Student: The target is a bacterial FkbM domain-containing methyltransferase: MLATLVGAAEGEAELHLNSANPTVATASADFVAAARDAEGWEGQRWDGTLRRPVTTLDALIARHGLPHFAKLDVEGYEAEALAGLSRPLRGLSFEFTTIQRDVARRCLQRLAALGPYRFNACLGEETRFLFPRPRGAAEMTGWLDALPQTANSGDIYASLEPGRLLP

The starting design is an 83-residue minibinder: MVYFFFPEDVEYSPDDDADHITFDFRIVDQDGNDRPLRLDIRVDRDGRVTVRAENAPDIDVILPDRFGDRTFPVSLAELRRQQ

This is the structural model for those sequences.
Amino acid sequence: MLATLVGAAEGEAELHLNSANPTVATASADFVAAARDAEGWEGQRWDGTLRRPVTTLDALIARHGLPHFAKLDVEGYEAEALAGLSRPLRGLSFEFTTIQRDVARRCLQRLAALGPYRFNACLGEETRFLFPRPRGAAEMTGWLDALPQTANSGDIYASLEPGRLLP
Amino acid sequence: MVYFFFPEDVEYSPDDDADHITFDFRIVDQDGNDRPLRLDIRVDRDGRVTVRAENAPDIDVILPDRFGDRTFPVSLAELRRQQ
Repeated sequence: MLATLVGAAEGEAELHLNSANPTVATASADFVAAARDAEGWEGQRWDGTLRRPVTTLDALIARHGLPHFAKLDVEGYEAEALAGLSRPLRGLSFEFTTIQRDVARRCLQRLAALGPYRFNACLGEETRFLFPRPRGAAEMTGWLDALPQTANSGDIYASLEPGRLLP
Repeated sequence: MVYFFFPEDVEYSPDDDADHITFDFRIVDQDGNDRPLRLDIRVDRDGRVTVRAENAPDIDVILPDRFGDRTFPVSLAELRRQQ
């Protein structure tokens, strides 16, 4: 069973399928294109498409209530997901990749527009926050732009309560 | 996937060696499927945190070296005041 997409507006969108590695299925054609030429993504092949319904974070909040925390891991569609959010969440995380730094920059910009967020990050599967003090969106963007390609991926954590972003 | 975390319960059981905390959450995905998540947390007297997650093997629960961070609904200081 394939998941409903979470994006900017209710509707439908194409999901790009990787039959050999279903975990990297993505609604982002830009992600597929970026991965094709990228170190660390060799051999990944998106070999099909399927149209899927799209919901929004706003619709999910209306249906289920305001969560304590939300985790966004939508394989390059994070900026679209956050575009469907019209109110700040107390805390959330979103995945970033070095093959699509622009997606994470757009997420940071969107969150800064929604509320007085501060940020921290973890690289790869590390569980320790990188920064001893939470950073603003501009500082996070600078850090993200300076990451080597070999860092590959990680998670950015955003909170309206900066004490939650300490190591 | 998108996961929403809703806190449901907390249990606090300190002993001489450590604080023992259990957090229960309901996790809801974008299709409305829900499942429980239990975090079993031990904080020793030196402040070292050990976390075990149940029922959510593919959801990274990223915790700091200190308790009371990220997805936790209550701080350790608040739990200690209840004793």

How does it sit on the target?

Tutor: The structures and binding effects here are all model predictions, so experiments might show otherwise. The binder's first strand pairs with the target through backbone hydrogen bonds: M1 with target D73, Y3 with K71, and F5 with H68 and F69. Between these, binder V2 rests against target V6 and L72, and binder F4 nestles among L57, L60, I61, P67 and A70. Binder F6 covers target H64 through P67. Further contacts link binder Q30 and D31 to target T4, and binder D69 through F72 to the surface around F129 and R164.

Student: Is P36->E/T71->S expected to be affinity-enhancing or affinity-reducing?

Tutor: Expected to be neither. Binder position 36 has no lasting contact either way. Binder T71 touches target F69 and makes a backbone hydrogen bond to H68, whereas serine bonds to target R164, which binder D69 leaves. These changes may offset each other. The parent sequence, meaning the best design so far, stays unchanged.

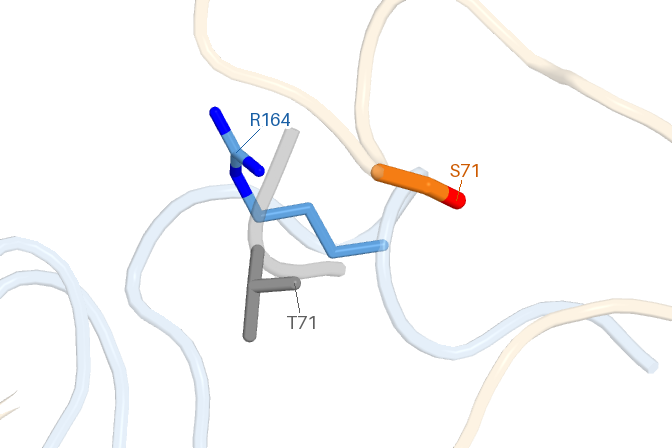
T71->S near target R164, with the old binder overlaid on the new pose, the old side chain gray, the new one orange and target residues blue. Here and below, any dashes link polar atoms that lie close in one sampled model; the text follows the consensus of the predictions, so the two can differ.

Student: If the binder carried Y3->R/F5->Y, would its binding get stronger?

Tutor: No, predicted binding stays about the same. Binder position 3 keeps its backbone bond to target K71, and position 5 still pairs with H68 and F69 while leaning on F69. Main-chain pairing can accommodate different side chains, which probably explains the tolerance.

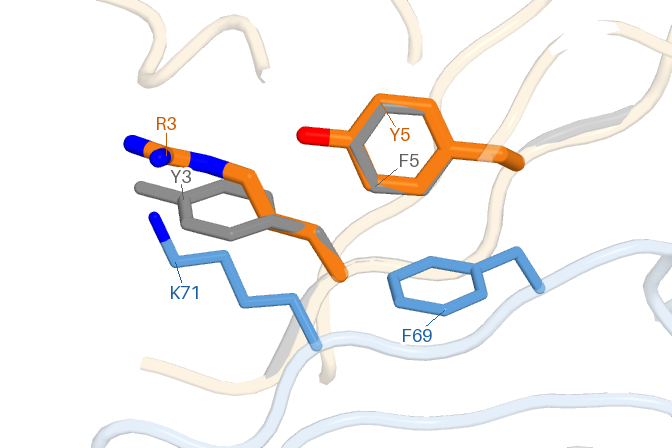
Y3->R and F5->Y with target F69 and K71.

Student: Would the P64->E/F72->N variant bind weaker than the parent sequence, or stronger?

Tutor: Weaker, the predictions suggest. Binder P64 only grazes target T127, and glutamate finds no stable partner. Asparagine loses the backbone bond from binder F72 to target R164. The pose shifts, and binder D69 also leaves R164. Neither mutation can be blamed alone.

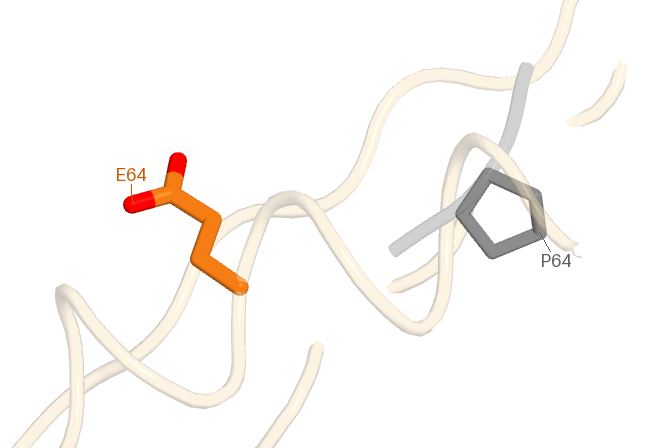
P64->E, with the old binder overlaid on the new pose.

Student: Should L63->R enhance affinity or reduce it?

Tutor: It is expected to do neither. Binder L63 has no lasting contact, while arginine forms salt bridges with target E125 and D155. Binder D65 and R66 also gain contacts, but binder D60 comes near the like-charged target E125. That repulsion and the cost of stripping water from charges may cancel the gains.

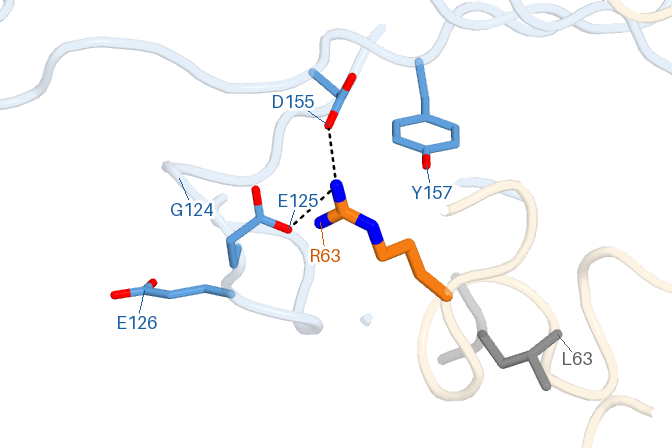
L63->R near target E125, D155 and Y157, with the old binder overlaid on the new pose.

Student: Would D69->G make binding stronger?

Tutor: No, modelled binding is about the same. Binder D69 lies against target R164, which glycine hardly reaches. That loop contact seems to contribute little, despite the opposite charges.

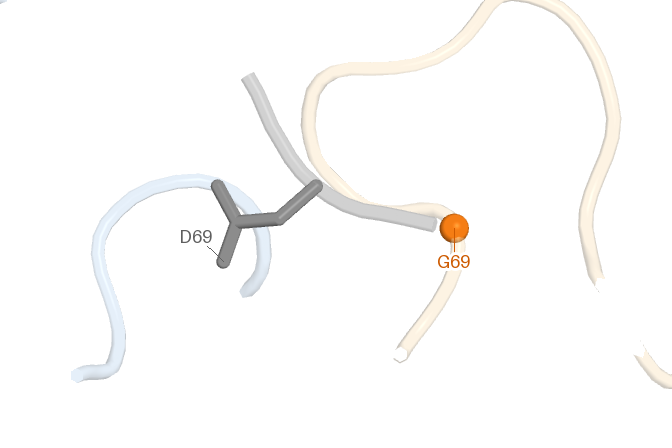
D69->G, with the old binder overlaid on the new pose.

Student: Would the Y3->F variant bind weaker or stronger?

Tutor: Probably neither; the predictions are roughly equal. Removing the hydroxyl leaves the backbone bond to target K71 intact. As with arginine earlier, the main chain appears to do the work here.

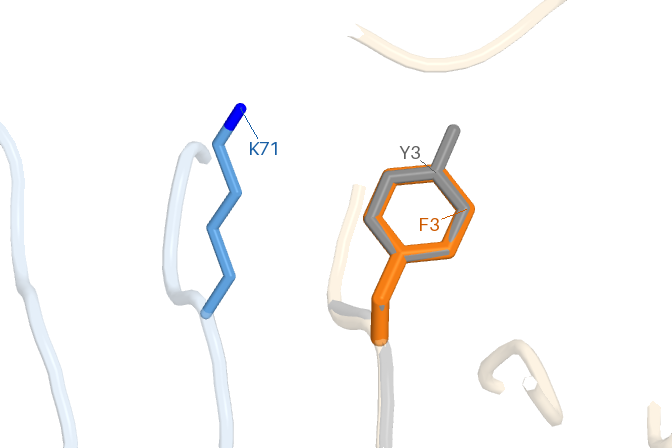
Y3->F beside target K71.

Student: Is V2->Y expected to enhance or reduce affinity?

Tutor: Expected to reduce it greatly. Binder V2 fits against target V6 and L72, but with tyrosine no reliable bound arrangement emerges. The ring may be too large for that space, though there are no trustworthy new contacts to confirm this.

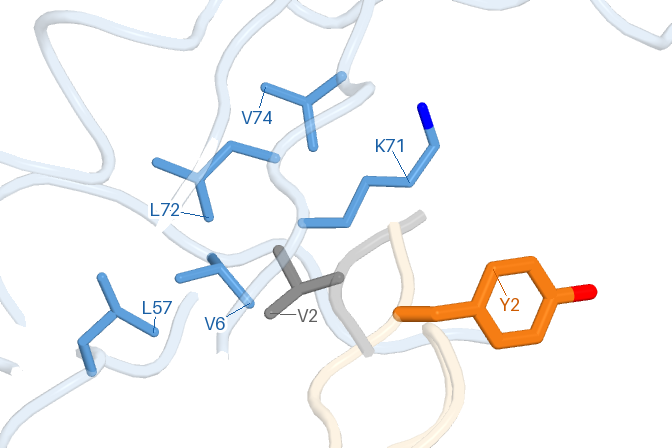
V2->Y among target V6, L57, L72 and V74.

Student: If the binder carried D31->G/R70->L, would it bind more strongly?

Tutor: No, computed binding stays about level. Glycine gives up binder D31's hydrogen bonds to target T4 and its contact with A3. Binder R70 bonds to the backbone of target T127 and touches F129, while leucine instead meets F69, Y157 and R164. Binder P64 and D65 also gain contacts, so gains in this region may balance losses around target T4.

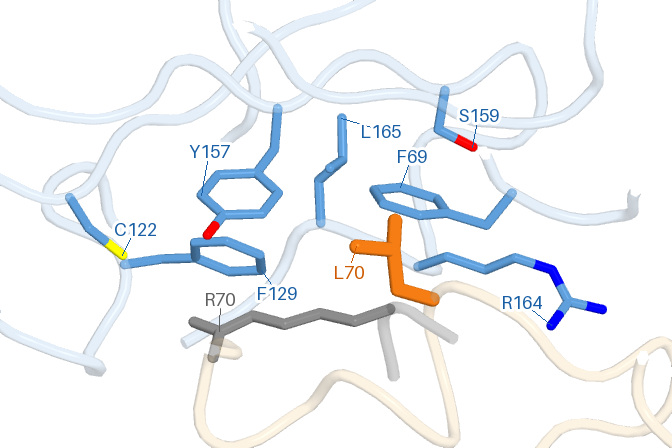
R70->L with target F69, F129, Y157 and R164.

Student: Would the P64->A variant bind weaker than the parent sequence, or stronger?

Tutor: Roughly equally, by prediction. Alanine loses proline's faint contact with target T127, and binder D31 slips off target A3. Proline seems dispensable in this pose, although that does not tell us whether glutamate is tolerated here.

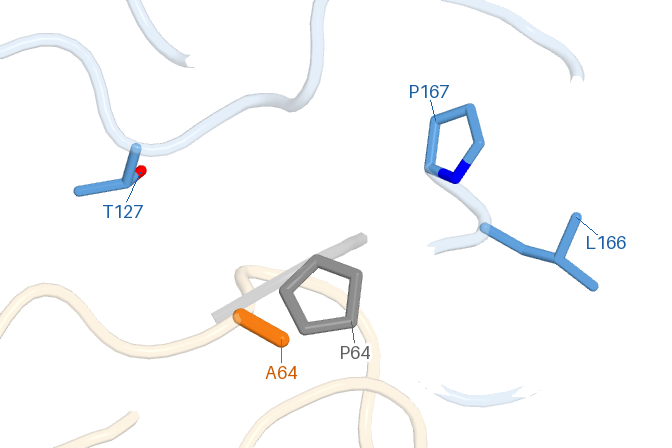
P64->A with target T127, L166 and P167.

Student: Is M1->I/P7->L expected to be affinity-enhancing or affinity-reducing?

Tutor: Expected to be strongly enhancing, and this variant becomes the parent sequence. The local partners are unchanged: binder I1 pairs with the backbone of target D73, and binder L7 rests on H68. The pose shifts, however, bringing binder V61 against target Y157 and binder I62 against R128 and F129. Binder D69 and F72 release target R164, and binder D31 leaves A3.

Isoleucine suits strands, and replacing proline frees the backbone, so a more regular first strand might let the binder settle differently. The effects of the two mutations cannot be separated.

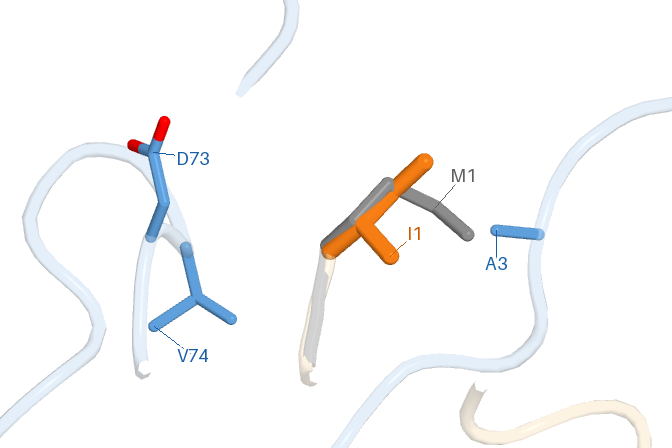
M1->I with target A3, D73 and V74.

Student: If this parent sequence carried F6->L/L63->A, would binding get stronger?

Tutor: No, it is predicted to weaken instead. Leucine at binder position 6 keeps target H64 and P67 but loses G65 and L66. Binder L63 touches target F69 in the new pose, and alanine does not. Binder I62 also leaves target R128, and binder E78 leaves T127. Both smaller side chains cover less surface, so either could be responsible.

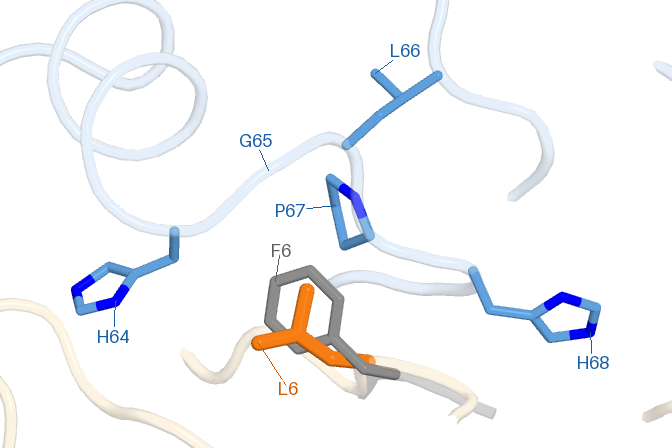
F6->L along target H64 through H68.

Student: Would the D65->L variant bind weaker or stronger?

Tutor: Stronger, according to the predictions, so D65->L joins the parent sequence. Both side chains merely brush target R164. Elsewhere, binder P73 gains target P167 while binder T71 loses R164. These contacts do not clearly explain the improvement; leucine may simply suit the strand better than aspartate.

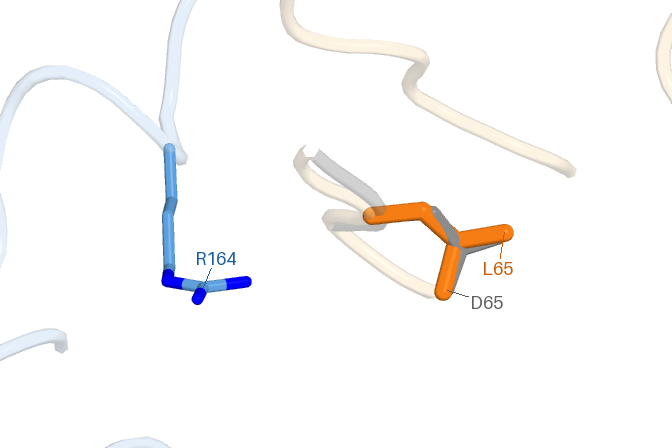
D65->L beside target R164.

Student: Should V2->E enhance affinity or reduce it?

Tutor: It is expected to reduce it. Glutamate keeps valine's contacts with target V6 and L72 and even reaches V74, while binder P73 loses target P167. Placing a charge among nonpolar side chains is probably costly. Together with the tyrosine variant, this suggests a site suited to something small and hydrophobic.

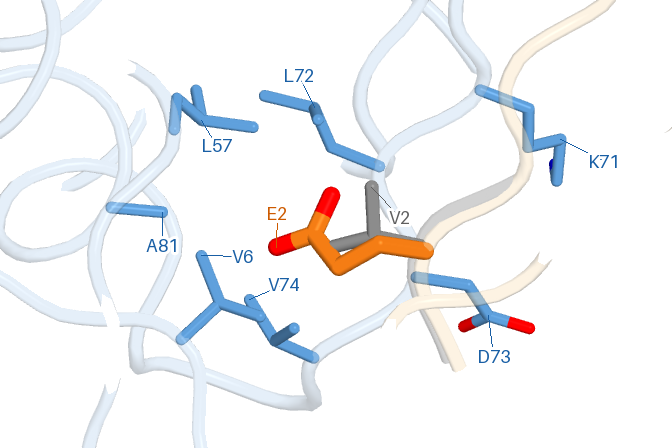
V2->E among target V6, L72 and V74.

Student: With R26->V, would binding get stronger?

Tutor: No, it is modelled as about the same. Binder R26 only skims target H64, and valine makes no lasting contact, so there seems to be little to lose.

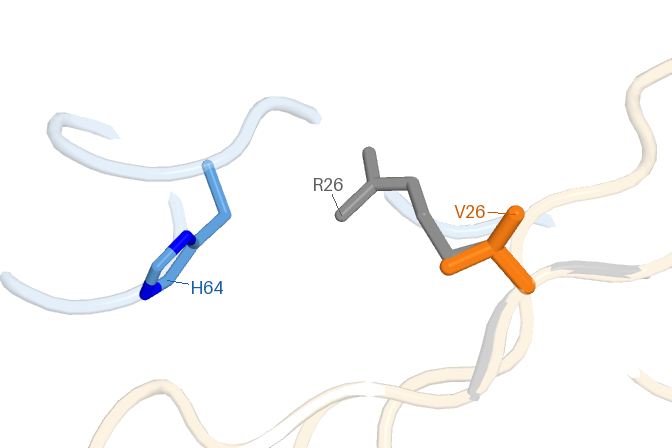
R26->V near target H64.

Student: Would the I62->V/E78->D variant bind weaker than the parent sequence, or stronger?

Tutor: Probably neither; computed binding is roughly equal. Valine at binder position 62 loses target C122 and R128 but keeps T127, F129 and Y157, including the backbone bond to Y157. Binder D78 touches and hydrogen-bonds to target T127 just as glutamate does, while binder P73 leaves P167. The shorter side chains apparently preserve the contacts that matter.

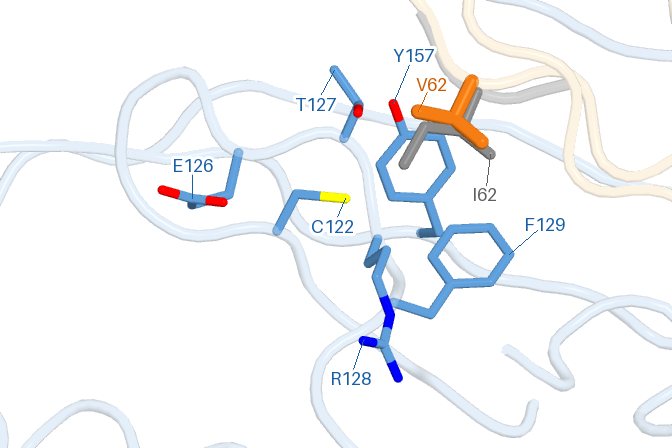
I62->V with target C122, T127, R128, F129 and Y157.

Student: Is V61->R expected to be affinity-enhancing or affinity-reducing?

Tutor: Expected to be sharply reducing. Binder V61 tucks against target F69, K71 and Y157, whereas arginine makes only a backbone hydrogen bond to K71. The pose shifts: binder I59 and D60 lose target K71, and binder F25 loses H68. New contacts from binder L7, R66 and D69 do not make up for this. A long, positive side chain probably fits poorly between aromatic rings and a lysine.

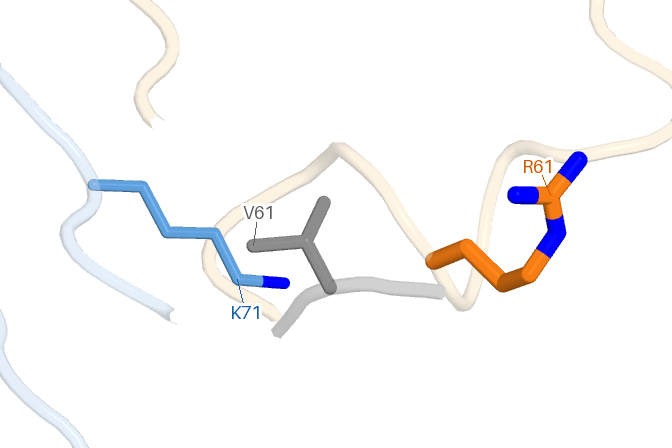
V61->R near target K71, with the old binder overlaid on the new pose.

Student: Which design comes out best overall?

Tutor: The one carrying M1->I/P7->L/D65->L. It is predicted to bind far better than the start, with a confidently modelled interface. Its sequence is: IVYFFFLEDVEYSPDDDADHITFDFRIVDQDGNDRPLRLDIRVDRDGRVTVRAENAPDIDVILPLRFGDRTFPVSLAELRRQQ

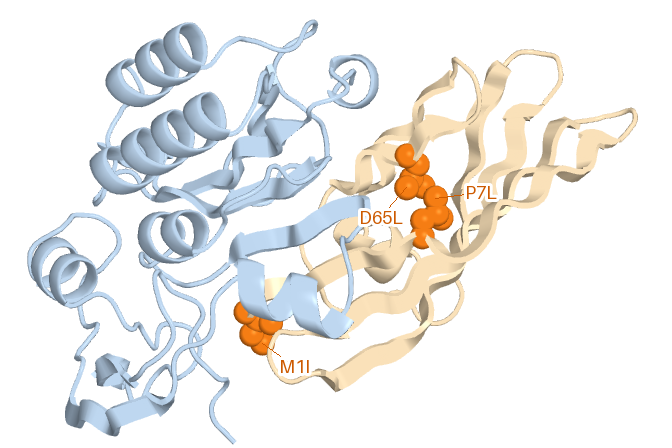
The final complex, with the target pale blue, the binder pale orange and side chains that differ from the start as orange spheres.

Student: So what does this target want from a binder?

Tutor: The predictions favor a strand that pairs with the target's backbone from H68 to D73 and presents hydrophobic side chains: a small valine at binder position 2 and phenylalanines at 4 and 6. The case for F4 rests on contacts alone, and that for F6 on a double mutation. Isoleucine at 1 and leucine at 7 are favored as a pair, while positions 3 and 5 tolerate the substitutions tried.

They also favor a nonpolar stretch, binder V61, I62 and L63, against target F69, F129 and Y157, with leucine nearby at binder position 65. Valine appears acceptable at 62. They disfavor bulk or charge at binder position 2, arginine at 61, shrinking 6 and 63 together and, in the starting pose, P64->E/F72->N. Added salt bridges do not necessarily improve predicted binding, so preserving the strand pairing and hydrophobic fit comes first.